The target was a bacteriophage protein from bacteria, with the sequence: MRTTKATHAVERLKARSGNPQYAAVAMPGGLFYLVDRSGGTAEKRCEPLPLDEFVKFVDEFGPKKPRKVSKLDLAFEAQINKRKG

The starting antibody Fv, with its heavy (H:) and light (L:) chains each numbered sequentially, was: VH: QVQLVQSGAEVKKPGASVKVSCKASGYTFTDYSMHWVRQAPGQGLEWMGRIMALTGVAKYAPRLQDRVTMTRDTSTSTVYMELSSLRSEDTAVYYCARYTFQRGMDYWGQGTTVTVSS VL: DVVMTQSPLSLPVTLGQPASISCKSSQSVVSDPDFTYLHWFQQRPGQSPRRLIYKVSDRSSGVPDRFSGSGSGTDFTLKISRVEAEDVGVYYCMQGRNYPHTFGQGTRLEIK

Modelled complex:
């Protein structure tokens, strides 16, 4: 019944990673694990986890959005690079 | 070289709490879970729980779940186990161990002796 | 909880002779071919445990090939083909299939 939450988490991972070959695999006892099929075989990326933990794991897995760099941060970085001489 | 270094020995009175740390190095901390196992004097190994370093989500042995808390700090690659309402039967060596997916605990800390005495 | 029962609990062995340790689980600890949750640990006197065998039969790095694991379902065996002095210690099986994870009682291997 809760496979929709697992599927939605994996769809979010596919979108942010650009890898459409991620999938959730359901197991007996209400457990799920993440696979990556991009290499031609199903590479398991986690142990089987309860649904809510699986969703949290998948949402934290993979690439994170780059931190948005403020004007202040950019000026600071430019100053550091100038002073390394 | 993977290394798990635990905090030093503790002597506590019944009713107190203890917090043991386990600092990890030599690997990507968030790729693994950390498990805690204890061993009372002359006894076998008892699994206490685990924490996923990536998510901070913990699972505890039912016998201990009302008294144990596991946390982690990704900025220092450190896991903490806190056991409250200590009793004499909590006297044990407490180990952290890195859990490798489907392969069990591949690296163990040196152990932390906790003695609970009146 | 899955109960792990080891036998024998005490195992005196003559140097150079084989040793065999049984581990039986109260439920299957093997799920589909990709998930095998039976592991063996060695604890030498005064030391932390170390992983010896994982997934029933796979040796950890640095473990001599005189150690082997076998079994399926609920019945598992650790064998040492020729016991050496450094093998003295307590051996534990563990299941990682179900929470809580559980260990056998331990088998103390001693040289007679």
């Amino acid at each position: 019944m809760r496979t929709t939450k697992a599927t939605h988490a994996v769809e979010r991972l596919k979108a942010r990673s650009g890898n459409p070959q991620y999938a959730a695999v359901a197991m007996p006892g209400g457990l799920f694990y993440l696979v990556d099929r991009s290499g031609g075989t199903a590479e398991k990326r986690c142990e089987p986890l309860p649904l809510d933990e699986f969703v949290k794991f998948v949402d934290e897995f993979g690439p994170k959005k780059p931190r948005k760099v403020s004007k202040l941060d950019l000026a600071f970085e430019a100053q550091i690079n100038k002073r390394k001489g | 070289q993977v290394q798990l270094v635990q905090s030093g020995a503790e002597v506590k009175k019944p009713g107190a709490s203890v917090k043991v740390s386990c600092k990890a190095s030599g690997y990507t901390f968030t790729d693994y879970s950390m498990h805690w196992v204890r061993q009372a004097p002359g006894q076998g190994l008892e699994w206490m729980g685990r924490i996923m370093a990536l998510t901070g989500v913990a699972k505890y042995a039912p016998r201990l779940q009302d008294r144990v808390t596991m946390t982690r700090d990704t900025s220092t690659s450190t896991v903490y186990m806190e056991l409250s309402s200590l009793r004499s039967e909590d006297t044990a060596v407490y180990y952290c161990a890195r859990y490798t997916f489907q392969r069990g605990m591949d690296y163990w800390g040196q152990g932390t002796t906790v003695t609970v005495s009146s | 909880d899955v109960v792990m029962t080891q036998s024998p609990l005490s195992l005196p062995v003559t140097l150079g002779q084989p040793a065999s340790i049984s581990c039986k689980s109260s439920q299957s600890v093997v799920s589909d071919p990709d998930f095998t949750y039976l592991h063996w640990f060695q604890q030498r006197p005064g030391q932390s445990p170390r992983r010896l065998i994982y997934k029933v039969s796979d040796r950890s790095s640095g473990v001599p090939d005189r150690f082997s694991g076998s079994g399926s379902g609920t019945d598992f065996t650790l064998k040492i083909s020729r016991v050496e002095a450094e093998d003295v210690g307590v051996y534990y099986c563990m299941q990682g299939r179900n929470y809580p994870h559980t260990f056998g009682q331990g088998t103390r291997l001693e040289i007679k």

All structures and binding effects described here came from computation, not from measurement.

## Variant 1: H:F101→N and L:F35→T

Together, H:F101→N and L:F35→T were predicted to impair binding severely. In the starting design, H:F101 in CDR-H3 lay against the target loop residues K44, C46 and E47 (target residues carry no prefix), while L:F35 in CDR-L1 covered Y33, K44 and P48. With small polar groups replacing both rings, the antibody could not be placed reliably on the target. Lost nonpolar surface was a likely cause, though neither mutation could be singled out. The start remained the working design.

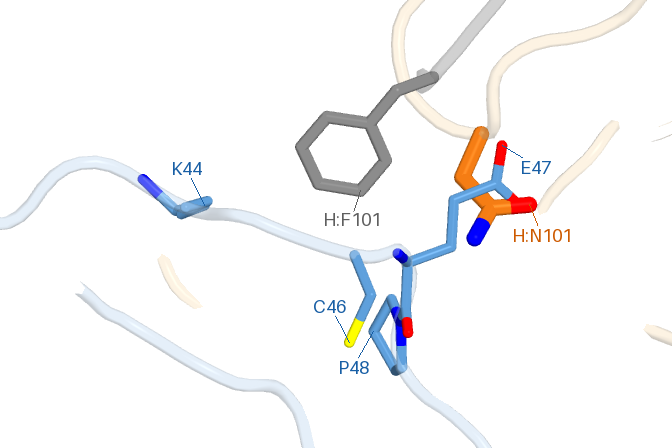
H:F101→N is overlaid on the earlier design's pose near K44, C46, E47 and P48, with the old side chain gray, the new one orange and target residues blue. Each close-up shows one of several predicted models, with close polar atoms joined by dashes; the text follows the consensus of the predictions, so the two can differ.

## Variant 2: H:T55→R and H:Y99→F

Computed binding fell steeply with H:T55→R and H:Y99→F. H:T55 in CDR-H2 had rested on K56, F57 and E60 of a target helix, and H:Y99 in CDR-H3 had touched E47. The variant gave no dependable binding geometry. A long cation near K56 or the loss of the tyrosine hydroxyl might have been responsible, and neither mutation was kept.

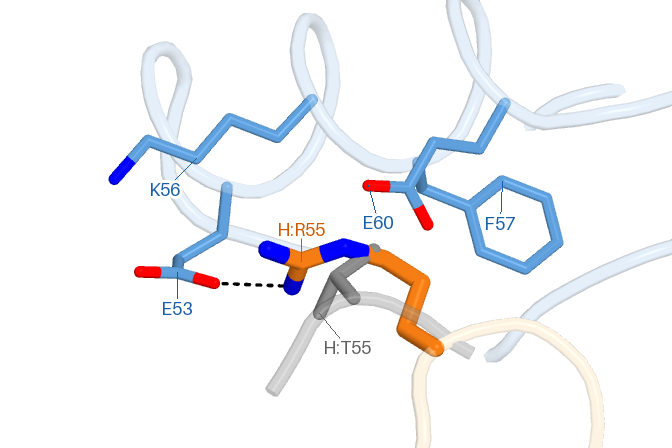
H:T55→R is shown with target residues E53, K56, F57 and E60.

## Variant 3: H:T55→D

The single mutation H:T55→D was expected to give a much weaker binder. Threonine's contacts with K56, F57 and E60 gave way to an uncertain complex. Aspartate might in principle have paired with K56, but it lacks threonine's methyl group and would have brought a negative charge close to F57 and E60, which probably made it a poor match.

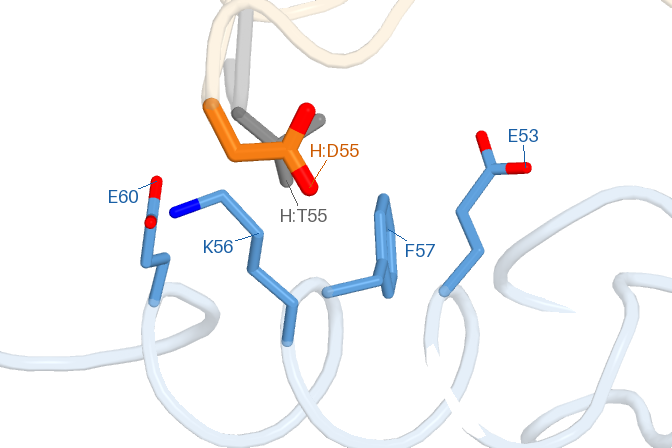
H:T55→D is superimposed on the earlier pose beside target residues E53, K56, F57 and E60.

## Variant 4: L:S31→F and L:Y37→L

Two CDR-L1 mutations, L:S31→F and L:Y37→L, were predicted to improve binding. The serine had only grazed M27, whereas L:F31 spread over M27 and Y33 in the target's strands and reached K44 and P48. L:Y37 had made marginal contact with P48, and the leucine had no lasting partner.

The antibody also shifted on the target. L:D32 took over the salt bridge to K44 from L:D34, which lost its packing there too. L:Y99 came against E47, and H:R50 lost its salt bridge to E53. Burial of the new ring was a plausible source of the gain, but its effect could not be separated from that of L:L37 or the shift. Both mutations entered the working design.

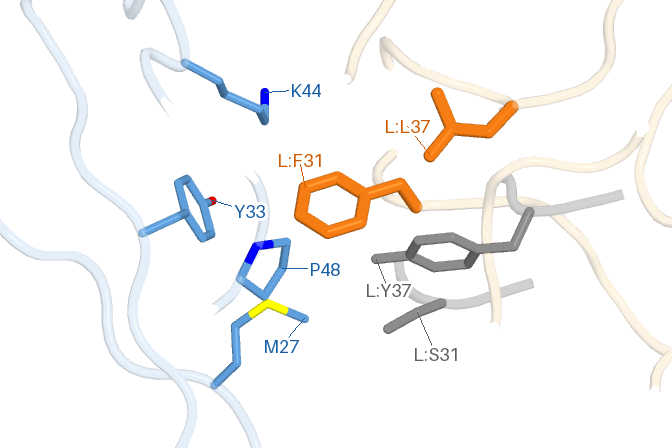
L:S31→F and L:Y37→L appear with target residues M27, Y33, K44 and P48.

## Variant 5: H:R50→N

With H:R50→N in CDR-H2, computed binding went down sharply. In the shifted working design, the arginine had formed a salt bridge with E47. Asparagine is neutral and much shorter, and the variant found no convincing placement. This suggested that the position needed arginine's charge, its reach or both.

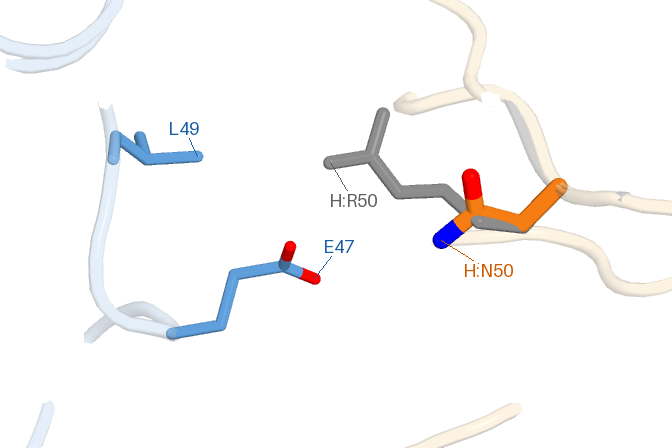
H:R50→N is laid onto the earlier pose near target residues E47 and L49.

## Variant 6: H:F101→Y

H:F101→Y was predicted to impair binding greatly. The phenylalanine had fitted against K44, C46, E47 and P48, but no trustworthy complex emerged with tyrosine. Since the two differ only by a hydroxyl, the loop may have offered that group neither room nor a hydrogen-bond partner to make up for the water it would shed.

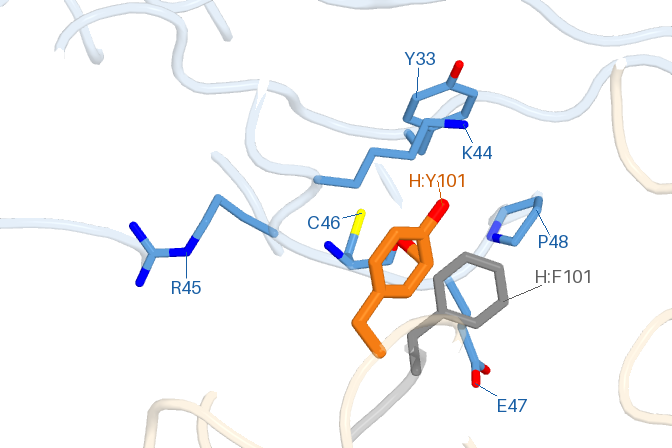
H:F101→Y is shown among target residues Y33, K44, R45, C46, E47 and P48.

## Variant 7: L:F35→L

The variant carrying L:F35→L was expected to be a stronger binder. By this stage L:F35 touched only K44, its former partners Y33 and P48 now lying against L:F31. Leucine kept the K44 contact, so an aromatic ring appeared unnecessary there. The unchanged contacts did not explain the gain. The mutation was carried forward.

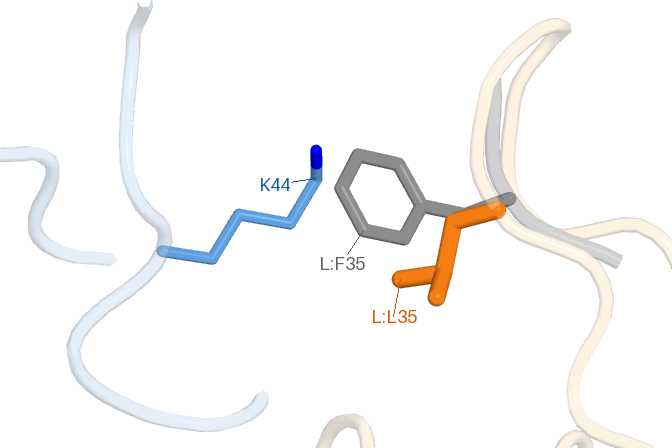
L:F35→L is drawn next to target residue K44.

## Variant 8: H:R50→K and L:Y99→W

Combining H:R50→K with L:Y99→W lowered computed binding by a wide margin. Lysine preserved the salt bridge to E47. In CDR-L3, however, L:Y99 had both leaned on E47 and hydrogen-bonded to it, and the tryptophan made no persistent target contact. A new salt bridge between H:R103 and E43 did not compensate. Losing the tyrosine's hold on E47 was a reasonable explanation, although lysine may also have been an imperfect substitute for arginine.

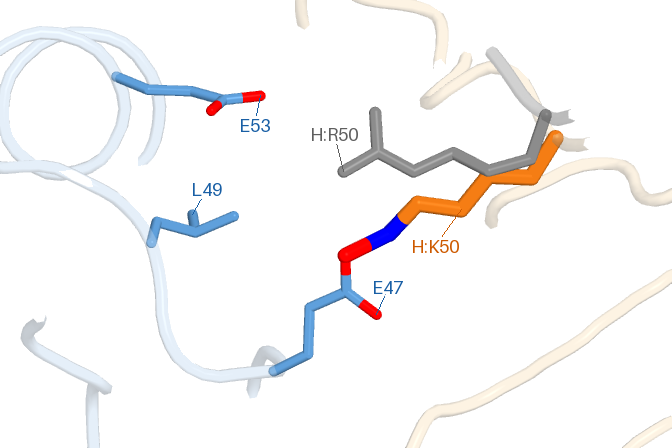
H:R50→K appears with target residues E47, L49 and E53.

## Variant 9: H:T55→W

A far weaker binder was expected from H:T55→W. Threonine sat against K56 and F57 in the working design, whereas the tryptophan variant had no well-defined position on the target. The indole offered ample nonpolar surface, but it was probably too bulky for the space beside the helix.

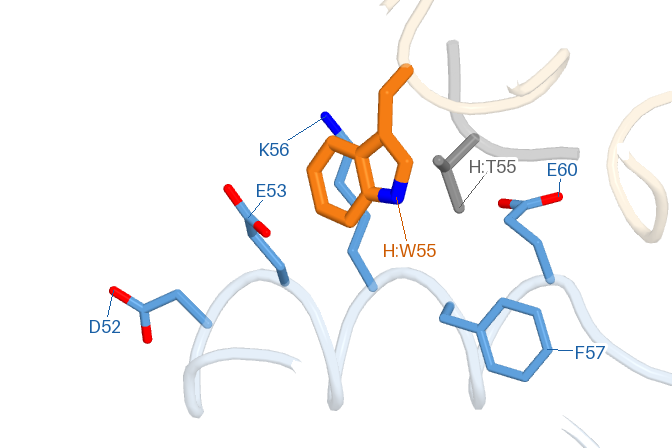
H:T55→W is shown with target residues D52, E53, K56, F57 and E60.

## Variant 10: H:F101→Y

H:F101→Y was tried again, now alongside L:L35, and computed binding once more dropped heavily. The phenylalanine had still been lying on K44, C46, E47 and P48, and the tyrosine again left the complex unresolved. A smaller side chain at L:35 had evidently done nothing to accommodate the hydroxyl.

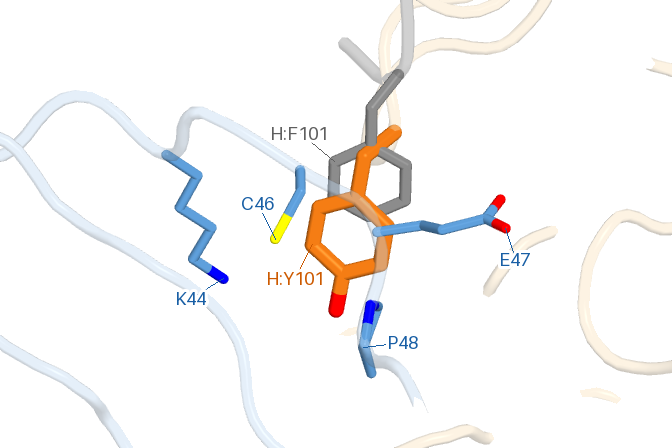
H:F101→Y is drawn beside target residues K44, C46, E47 and P48.

## Variant 11: H:T55→I

Computed binding went up with H:T55→I. Isoleucine retained threonine's contacts with K56 and F57, extended to E60 and made a backbone hydrogen bond to K56, while nearby H:V57 lost its contact with K56. Like threonine, isoleucine branches at the β-carbon, but it is a little larger and wholly nonpolar. It probably fitted better against the F57 ring and the hydrocarbon stems of K56 and E60. Its side chain cannot form hydrogen bonds, so the new bond presumably reflected a small adjustment of the loop. H:I55 joined the working design.

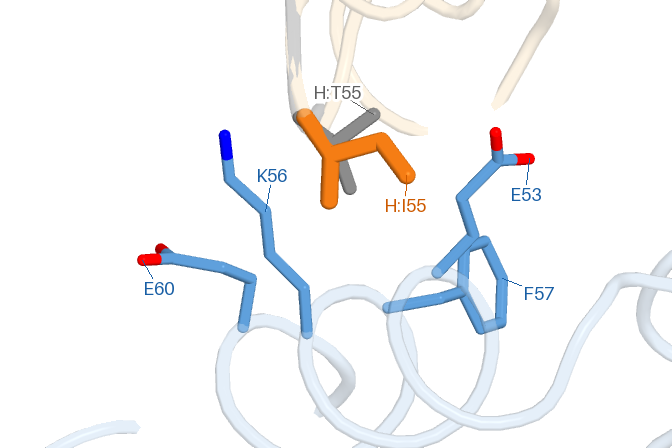
H:T55→I appears with target residues E53, K56, F57 and E60.

## Variant 12: H:R50→K and H:I55→Y

The pair H:R50→K and H:I55→Y was predicted to weaken binding markedly. The arginine had paired with E47 and the isoleucine had engaged K56, F57 and E60, but the new complex was too uncertain for contacts to be assigned. Crowding by tyrosine would have been consistent with the tryptophan result at H:55. Lysine was never tested alone, however, so its share remained unknown.

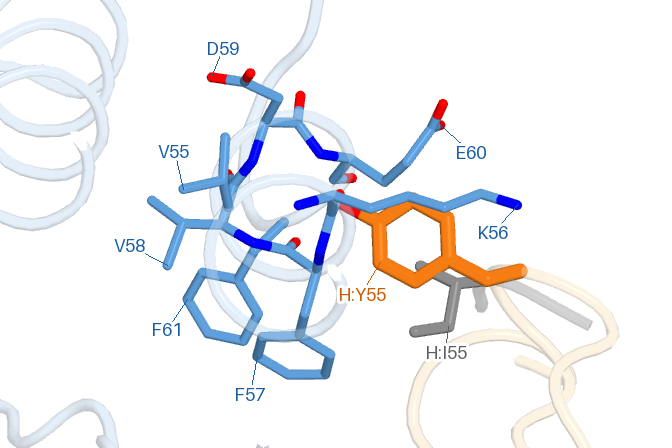
H:I55→Y is overlaid on the earlier pose along target residues V55 to F61.

## Variant 13: L:F31→Q

L:F31→Q brought a large fall in computed binding. Where the ring had covered M27, Y33, K44 and P48, glutamine held no stable contact. Other positions suffered as well: H:F101 lost P48, and both H:Q102 and L:L35 came away from K44. This single mutation supported the importance of L:F31, which seemed both to cover a largely nonpolar patch and to keep its neighbours seated.

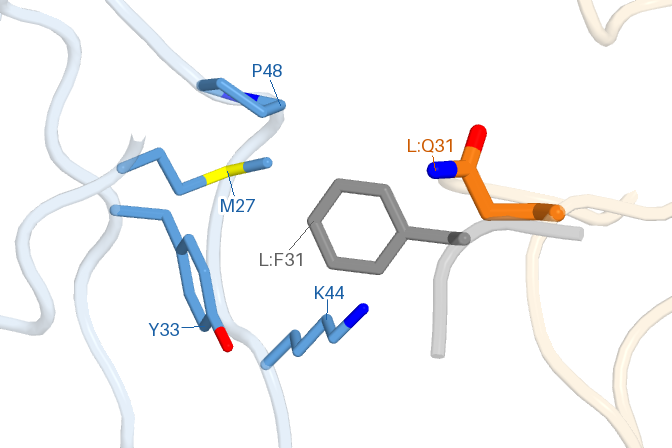
L:F31→Q is shown with target residues M27, Y33, K44 and P48.

## Variant 14: H:F101→K

The H:F101→K variant was expected to bind far more weakly. The ring's packing along K44, C46, E47 and P48 was replaced by no reliable arrangement. Although the acidic E43 and E47 lay nearby, so did the basic K44 and R45. The site appeared to reward a flat nonpolar surface over a flexible, charged chain.

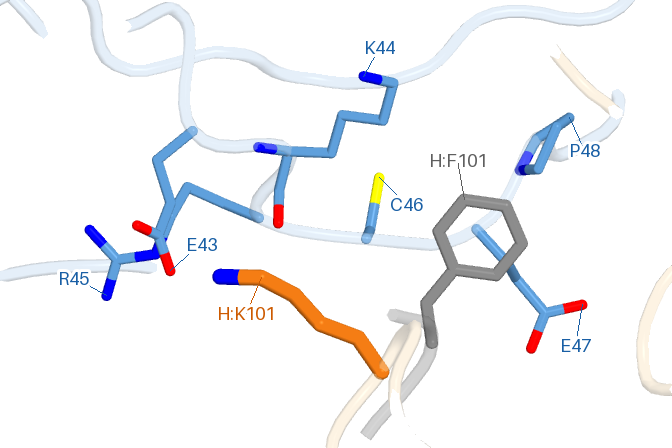
H:F101→K is superimposed on the earlier pose beside target residues E43 to P48.

## Variant 15: H:M52→F and L:F31→D

Introducing H:M52→F and L:F31→D was predicted to impair binding badly. H:M52 in CDR-H2 had nestled against L49 and F57, and L:F31 against M27, Y33, K44 and P48. No clear binding mode remained. Given the glutamine result, aspartate in place of the ring could have sufficed to cause the loss, so the effect of a rigid phenylalanine at H:52 was left open.

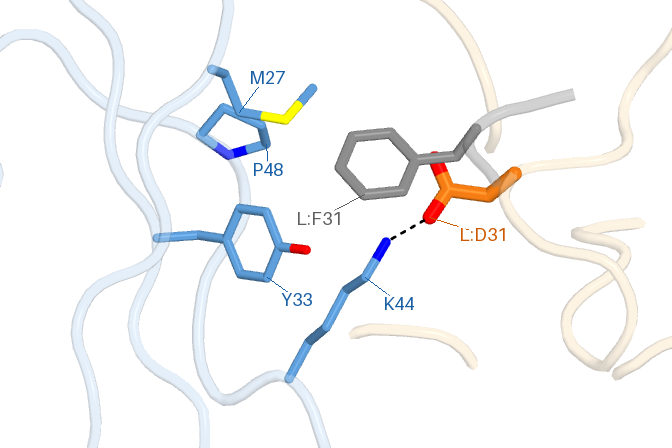
L:F31→D is drawn with target residues M27, Y33, K44 and P48.

## Variant 16: H:A53→T

H:A53→T left computed binding essentially unchanged. Although this CDR-H2 position lay between the contact residues H:M52 and H:L54, neither alanine nor threonine touched the target consistently, which probably explained the tolerance. The working design kept alanine.

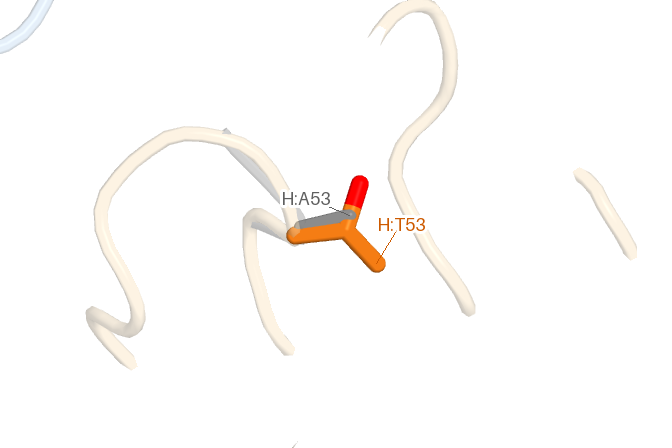
H:A53→T is shown with no target residue close enough to be drawn.

## The final design and what the predictions favored

The best design was variant 11, which carried L:S31→F, L:Y37→L, L:F35→L and H:T55→I. Its interface was modelled with confidence, and it was expected to be a much stronger binder than the start.

Its sequence was: VH: QVQLVQSGAEVKKPGASVKVSCKASGYTFTDYSMHWVRQAPGQGLEWMGRIMALIGVAKYAPRLQDRVTMTRDTSTSTVYMELSSLRSEDTAVYYCARYTFQRGMDYWGQGTTVTVSS VL: DVVMTQSPLSLPVTLGQPASISCKSSQSVVFDPDLTLLHWFQQRPGQSPRRLIYKVSDRSSGVPDRFSGSGSGTDFTLKISRVEAEDVGVYYCMQGRNYPHTFGQGTRLEIK

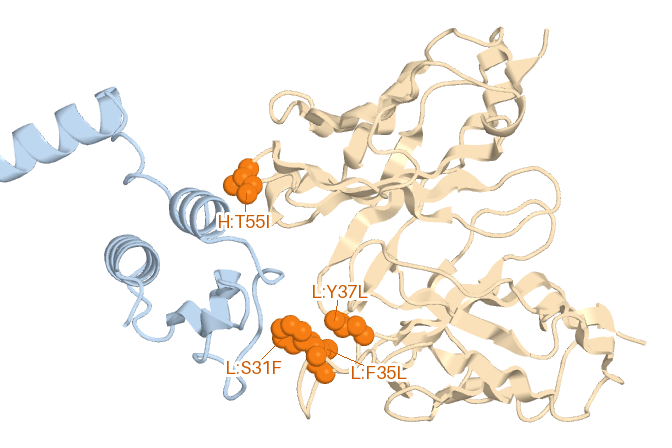
The whole final complex is shown with the target pale blue, the binder pale orange and the side chains that differ from the start as orange spheres.

On the target's strands and the loop from K44 to P48, the predictions favored phenylalanine at both L:31 and H:101. K44 was further enclosed by H:Q102, a salt bridge from L:D32, and L:35, where leucine was preferred to phenylalanine once L:F31 was present. E47 was best served by a salt bridge from H:R50 and a hydrogen bond from L:Y99.

Along the helix, the favored surface was nonpolar and moderate in size. Isoleucine was the best residue tried at H:55. It was flanked by H:M52 on L49 and F57, H:L54 on F57, E60 and F61, and H:V57 on E53, none of which was varied alone.

The predictions disfavored glutamine at L:31, lysine or even tyrosine at H:101, aspartate or tryptophan at H:55, and asparagine at H:50. Other polar or bulky replacements at these positions fared poorly in pairs, where the cause was less certain. Despite the target's many charged residues, computed binding was best with closely fitted hydrophobic side chains and with the polar partners of K44 and E47 left in place.